# Fitting a helical minibinder to a loop-rich site on a DUF3795 protein

A site built mostly from loops presents two kinds of chemistry at once: nonpolar side chains to be covered, and exposed backbone groups that need hydrogen-bond partners once water is displaced. That was the problem posed by this bacterial DUF3795 domain-containing protein to a 74-residue helical minibinder. All structures and binding effects described here were computed, and none has been checked by experiment.

Target sequence: MPDPGLVARLSPCGLNCGSCLAFSSGPVQVAAQTLTRLLGPNFAAYAQRFESMNPVFQDYPAFARLLEFLAKGSCGGCRQSGCLFAACGVHACVRDKGIHFCYECADFPCANPGLPEGLRERWLKNNERLREEGPEAFYARIKDKPRYP

Starting binder: HISKEAVEAMSDEEKNALFREQLKVLGDYMRAKRFDEARRLAETLMSAFTDSYYSYILRGNYAMLEEMIREAAQ

A model of the two together, with the target as the first chain:
Amino acid sequence: MPDPGLVARLSPCGLNCGSCLAFSSGPVQVAAQTLTRLLGPNFAAYAQRFESMNPVFQDYPAFARLLEFLAKGSCGGCRQSGCLFAACGVHACVRDKGIHFCYECADFPCANPGLPEGLRERWLKNNERLREEGPEAFYARIKDKPRYP
Amino acid sequence: HISKEAVEAMSDEEKNALFREQLKVLGDYMRAKRFDEARRLAETLMSAFTDSYYSYILRGNYAMLEEMIREAAQ
Repeated sequence: MPDPGLVARLSPCGLNCGSCLAFSSGPVQVAAQTLTRLLGPNFAAYAQRFESMNPVFQDYPAFARLLEFLAKGSCGGCRQSGCLFAACGVHACVRDKGIHFCYECADFPCANPGLPEGLRERWLKNNERLREEGPEAFYARIKDKPRYP
Repeated sequence: HISKEAVEAMSDEEKNALFREQLKVLGDYMRAKRFDEARRLAETLMSAFTDSYYSYILRGNYAMLEEMIREAAQ
């Protein structure tokens, strides 16, 4: 039986929910909120003045919009809250079968997990690796790698 | 009666709860191949939830819906 903390952060499709940009209180959200707080509500005016010292500050308005977006994540992980891709059936299926990952199912790889083609490809590769390595070793290998390779 | 005005009157917690509930309904329509209902709901939600975070999620689901419609037409 996998560790509960691992199950909370690693989806049944093998994607790292813990490092997803939408994950509530995840490192992406916390980093965005921290930057927003430290720079403060008036930094746009400073960035405008700083343009004469380094033109990179011309990009601050766009950067601030991205920070606002990243600070907003509210996903609790698909096992608890359902997938942000509405048609995904994976989380409900593993829950109904009493398993944690699709590789544990005798029918894996099933014909229709409800995933678009790109996500289906990742689901397939991740679950094949989960079967080979086991969930603990798989997570240890990927947990600190970029979520968006 | 999900409108932009109604959503804007909600707290962040209320908005998120309603959004997640409606995303589940959208998924039910998509899995049942009730594509006209799914499209109407997705468009209603995009009109009501205008924050960039919600728009990101809804646009992703709209693209998935359009792919499912194309596959069903083959």

In the starting model, binder helices 2 and 4 met the target's L84–A87 loop. Binder L23, L26, M30, I57 and M64 supplied nonpolar contacts, while R31 and N61 hydrogen-bonded to its backbone. Nearby, binder Y53 and Y56 lay against target F69, and binder D51 formed a salt bridge with target K72. The starting design served as the current lead until a candidate improved on it.

## 1. R31→F

R31→F, in helix 2, was computed to be unfavorable. Arginine had hydrogen-bonded to the backbone of target A86 and rested against A87, whereas phenylalanine met target G89 and G114. The D51 salt bridge also disappeared. A ring with no donor probably could not replace arginine's hold on the loop.

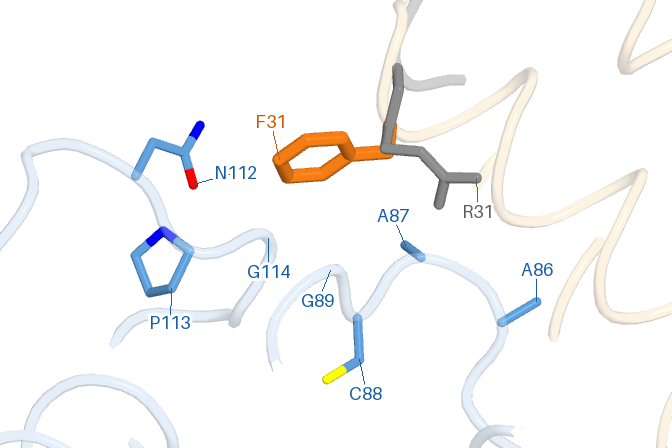
R31→F near target A86, A87, G89 and G114, with the old side chain gray, the new one orange and target residues blue. The close-ups each come from a single predicted structure, whose polar contacts are dashed; some don't hold up in repeat predictions, and the text doesn't count them.

## 2. R20→K

The helix 2 mutation R20→K was computed to be neutral. Both side chains only grazed target S81, so exchanging one flexible cation for another apparently mattered little.

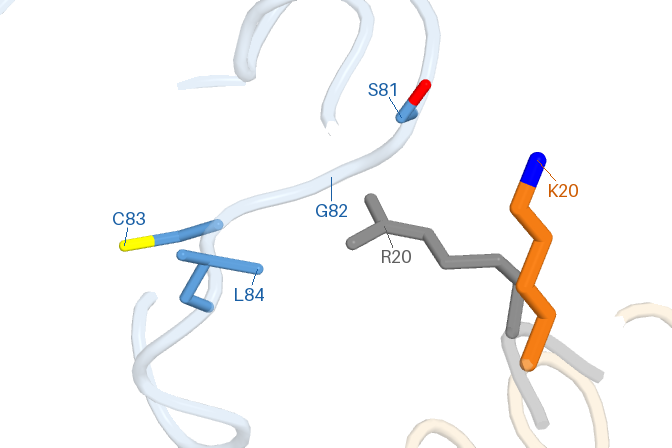
R20→K beside target S81 and L84.

## 3. N16→L and I57→R

Together, N16→L in helix 2 and I57→R in helix 4 were computed to be unfavorable. Position 16 lost its faint contact with target S74. Arginine still reached target L84, as isoleucine had, but brought a charge to a nonpolar contact. That is a plausible cost, although neither mutation was tested alone.

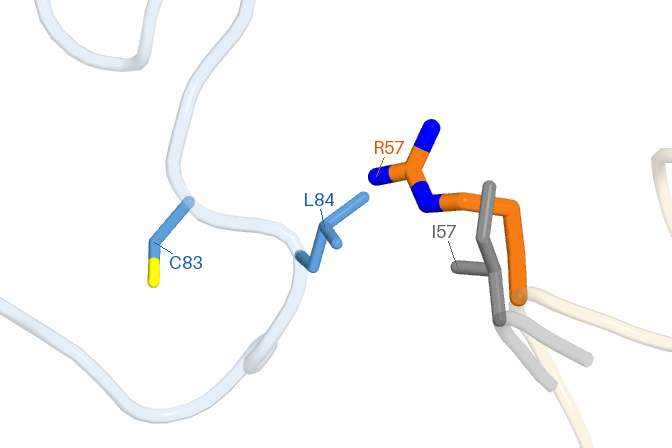
I57→R beside target C83 and L84.

## 4. N61→Y

For N61→Y, in helix 4, the computed effect was strongly unfavorable. Asparagine had hydrogen-bonded to the backbone of target L84 and A86 while nestling against F85 and A86. With tyrosine, the binder could not be placed reliably, suggesting that the ring was too large for this close approach.

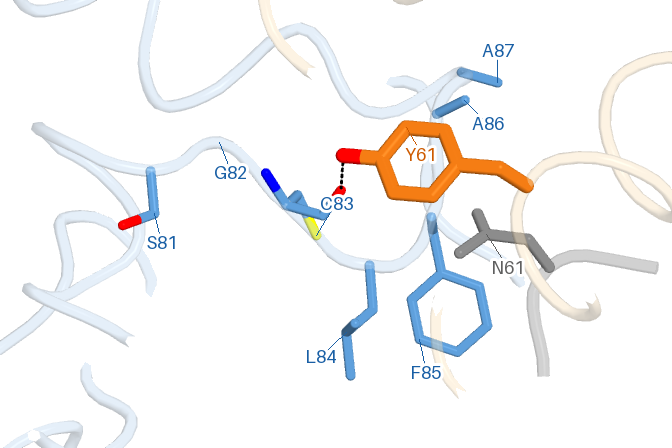
N61→Y at the target's L84–A87 loop.

## 5. M30→F and Y53→L

Combining M30→F in helix 2 with Y53→L in helix 4 was computed to be unfavorable. Phenylalanine preserved methionine's contact with target A87. Tyrosine, however, had spanned target F69, K72, G73 and S74 and hydrogen-bonded to S74, while leucine reached only F69. The reduced coverage may explain the result, though a contribution from position 30 cannot be excluded.

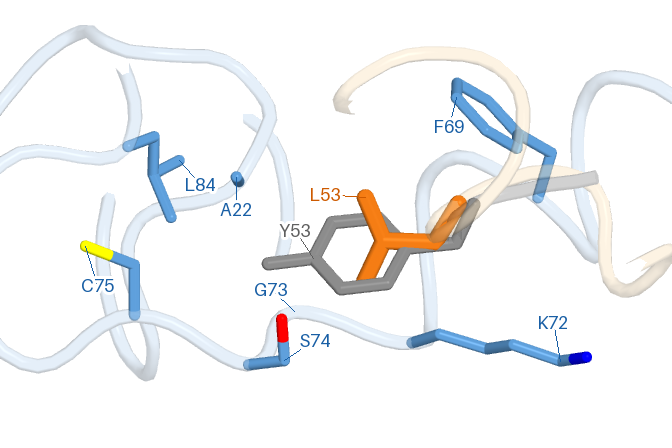
Y53→L among target F69, K72, G73 and S74.

## 6. I57→V

Shortening the side chain with I57→V made no appreciable computed difference. Valine kept the contact with target L84, which a smaller branched hydrocarbon could apparently serve equally well.

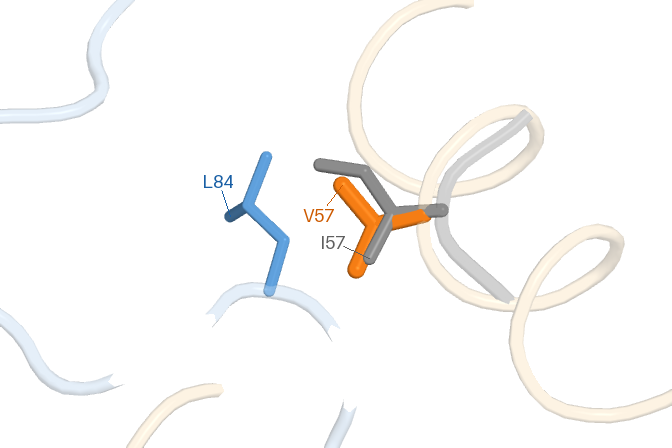
I57→V against target L84.

## 7. N16→S and E67→P

The pair N16→S and E67→P was computed to be neutral. Serine gave up the marginal contact with target S74, and proline removed a helix 4 carboxylate from the vicinity of target E117. Any relief of repulsion may have been small, or offset by proline's poor fit in a helix.

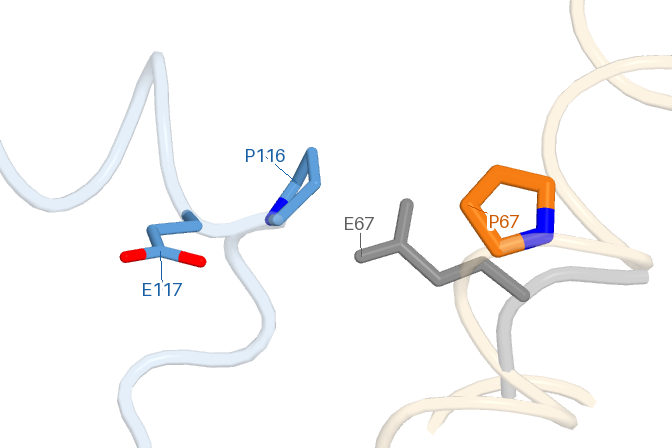
E67→P near target P116 and E117.

## 8. D12→R

D12→R, in helix 2, left predicted binding essentially unchanged. Aspartate had made no lasting target contact, and arginine reached the backbone of target K72. A peripheral hydrogen bond competes with water, which may be why it earned nothing.

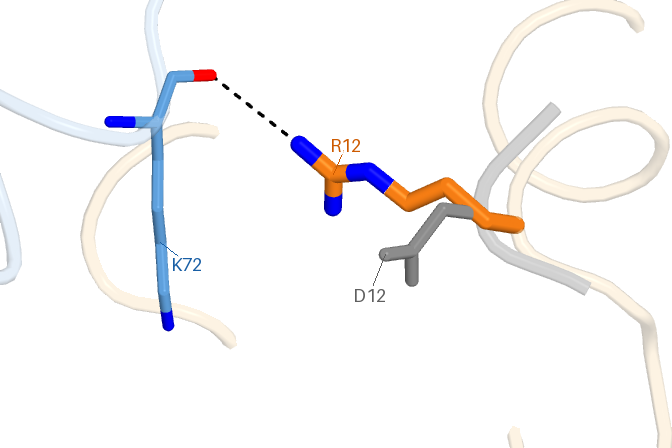
D12→R near target K72.

## 9. N61→D

N61→D was computed to be neutral. Aspartate lost the hydrogen bond to target L84, but retained the one to the A86 backbone and stayed against F85 and A86. Binder R31 meanwhile gained a bond to the backbone of target C88. Compared with tyrosine, this suggested that a compact polar group suited position 61.

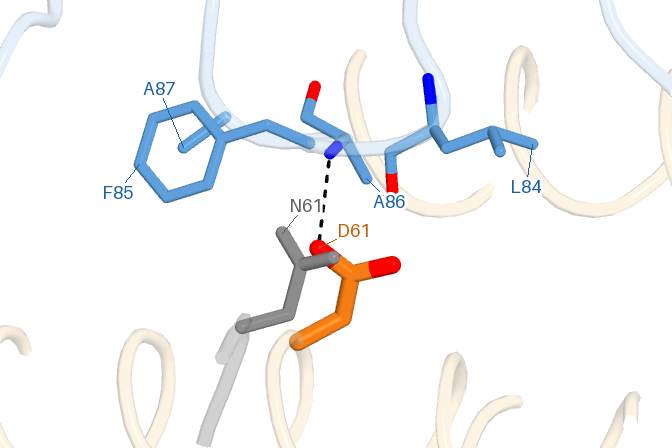
N61→D beside target L84, F85 and A86.

## 10. L26→R and Y56→H

The candidate carrying L26→R in helix 2 and Y56→H in helix 4 was computed to be strongly unfavorable. Leucine had covered target A86, and tyrosine had met target L21 and F69. Both mutations made nonpolar contacts more polar, but no dependable complex emerged, and their effects could not be separated.

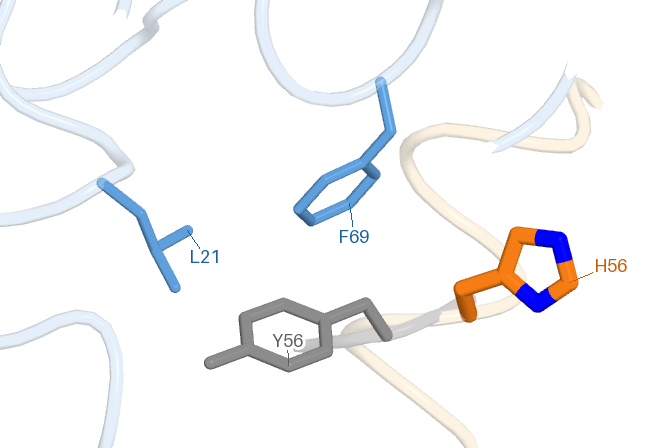
Y56→H near target L21 and F69.

## 11. K24→R and M64→V

K24→R in helix 2 with M64→V in helix 4 was computed to be favorable, and this candidate became the current lead. Neither lysine nor arginine at 24 held a persistent target contact. Valine kept methionine's contact with target F85 but lost P116. These contacts did not explain the gain or assign it to either mutation.

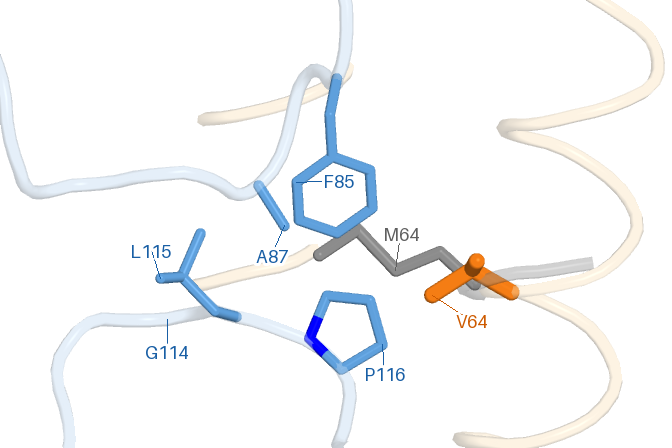
M64→V near target F85 and P116.

## 12. G27→I and S52→G

Introducing G27→I in helix 2 and S52→G in helix 4 was computed to be strongly unfavorable. Glycine had skimmed target A86 and A87, and serine had brushed target F69. The new complex could not be modeled with confidence. Isoleucine may have crowded the loop, glycine may have loosened helix 4, or both.

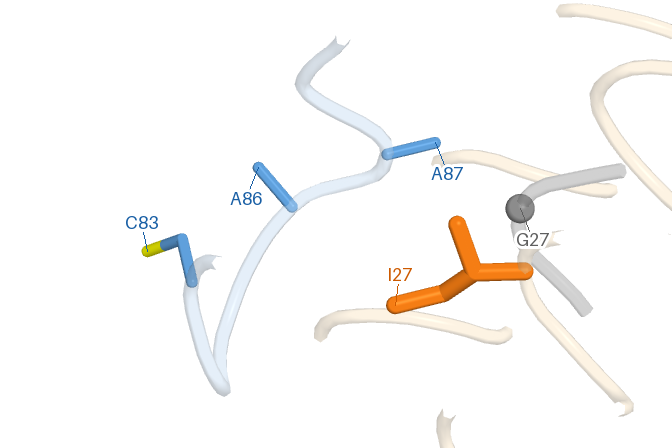
G27→I facing target A86 and A87.

## 13. V64→N

V64→N was computed to be favorable and was carried forward. Valine had leaned on target F85, whereas asparagine only brushed A87 and P116, and binder Y53 lost its contact with target F69. Nothing in these contacts accounted for the improvement.

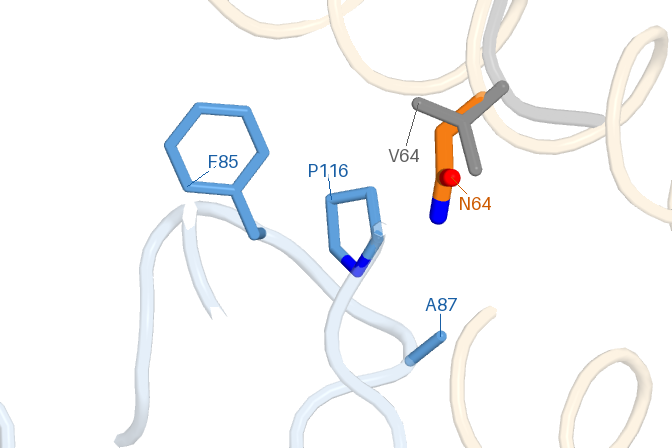
V64→N near target F85, A87 and P116.

## 14. R20→H

The computed effect of R20→H was favorable, so it joined the current lead. Arginine lay against target S81 in the preceding model, and histidine did likewise. Since lysine had made no difference earlier, a compact, largely uncharged ring may suit this spot better than a long cation.

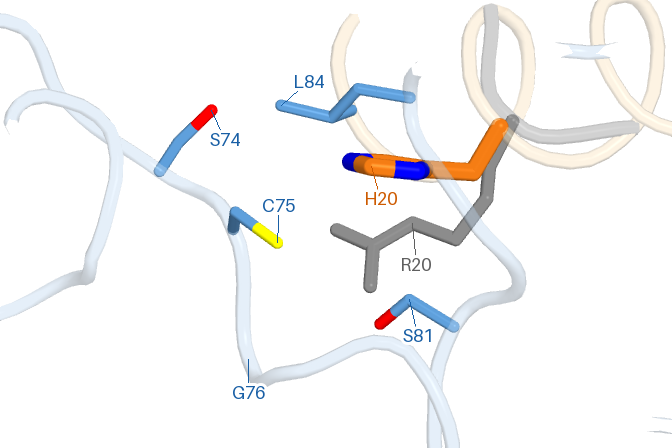
R20→H near target S81 and L84.

## 15. Y56→F

Removing a hydroxyl through Y56→F was computed to be neutral. Either ring sat against target F69, implying that the aromatic surface supplied the contact and the hydroxyl was dispensable.

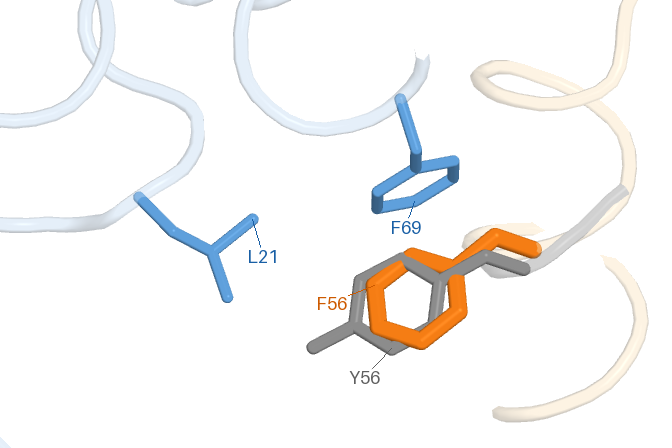
Y56→F beside target L21 and F69.

## 16. N64→M

N64→M, which restored the starting residue, was computed to be unfavorable. Asparagine now contacted target F85 in the current lead, as did its replacement, so the contacts offered no explanation. Having outperformed both valine and methionine, asparagine may reflect a preference for a small polar group here.

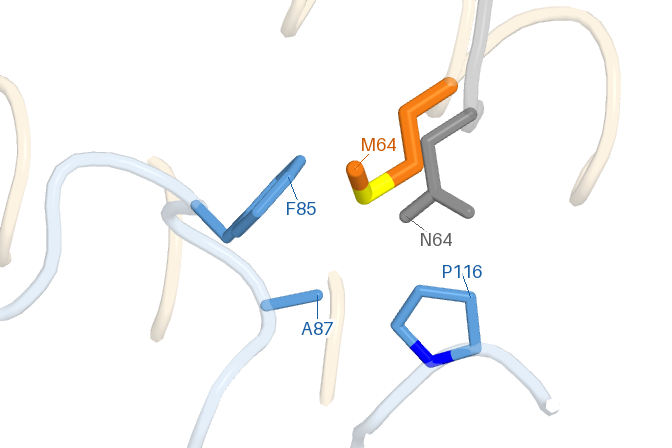
N64→M near target F85, A87 and P116.

## 17. L26→I and S52→A

L26→I with S52→A was computed to be neutral. Isoleucine touched target A86 more lightly than leucine had, and alanine grazed target F69 just as serine did. These conservative changes appeared to be tolerated together.

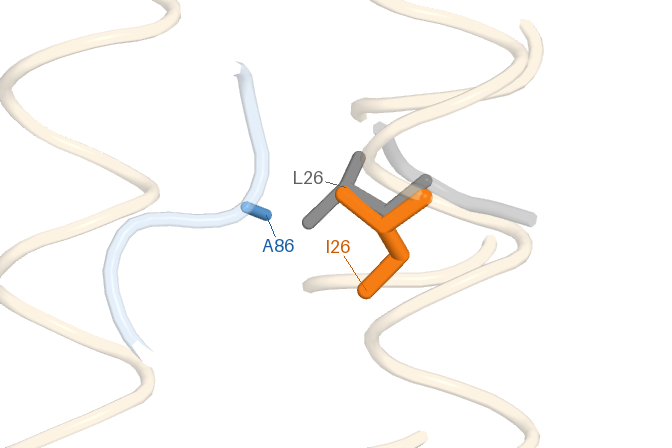
L26→I beside target A86.

## 18. S3→T

S3→T, in the binder's N-terminal loop, had no appreciable computed effect. Neither residue engaged the target, consistent with a position outside the interface.

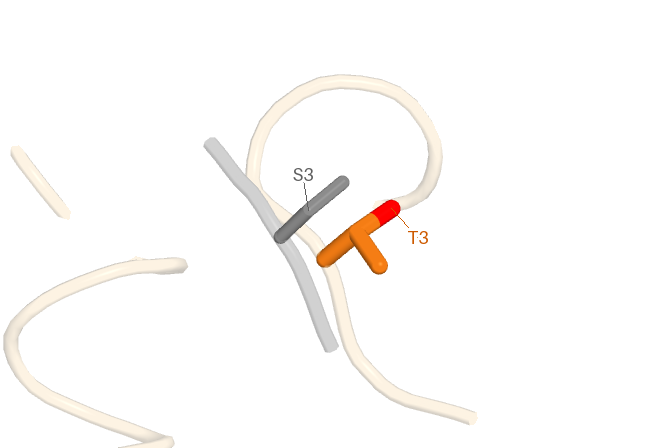
S3→T, with no target residue close enough to be drawn.

## 19. R31→E

Reversing a charge with R31→E was computed to be unfavorable. In the current lead, arginine hydrogen-bonded to the backbone of target A86, A87 and C88. Glutamate made no stable target contact, and binder H20 lost its contact with target S81. Like phenylalanine, glutamate cannot donate hydrogen bonds to backbone carbonyls, a likely reason both fared poorly.

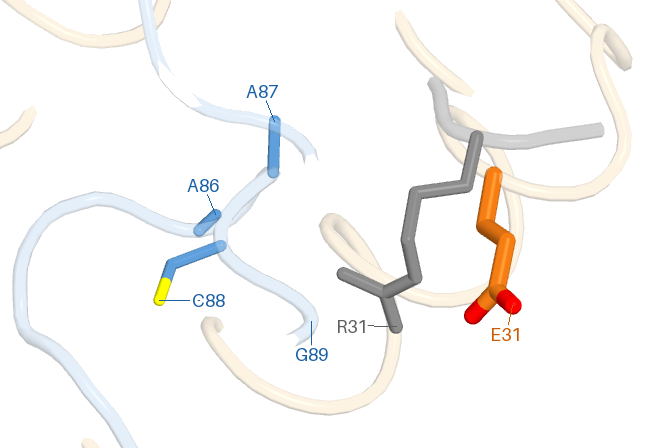
R31→E near target A86, A87 and C88.

## The final design and what the target asks for

The best design was candidate 14, which carried R20→H, K24→R and M64→N. Its modeled interface was confident, and its computed binding was much more favorable than that of the starting binder. In the final model, binder R24 also hydrogen-bonded to the backbone of target S81, and binder N16 to target S74.

Final binder: HISKEAVEAMSDEEKNALFHEQLRVLGDYMRAKRFDEARRLAETLMSAFTDSYYSYILRGNYANLEEMIREAAQ

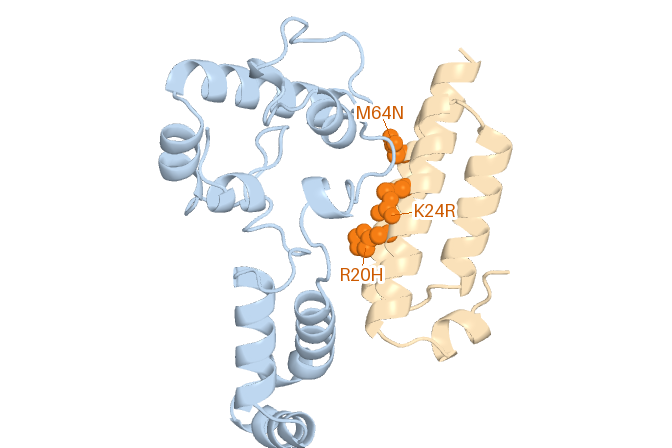
The final complex, with the target pale blue, the binder pale orange and side chains that differ from the start as orange spheres.

The predictions favored a binder that grips the backbone of the target's L84–C88 loop, using arginine as a donor at 31 and a compact polar residue, asparagine or aspartate, at 61. Around these, nonpolar binder residues at 23, 26, 30 and 57 covered target L84, A86 and A87. At the neighboring patch, binder Y53 spanned target F69, K72 and G73, D51 paired with K72, and tyrosine or phenylalanine served at 56. Histidine was preferred at binder position 20, beside target S81, and asparagine at 64, beside target F85.

The clearest changes to avoid were a bulky ring at 61 and loss of the donor at 31. On the weaker evidence of paired mutations, the predictions also favored keeping glycine at 27 and aromatic residues at 53 and 56, and avoiding glycine at 52 and charge at 26 or 57.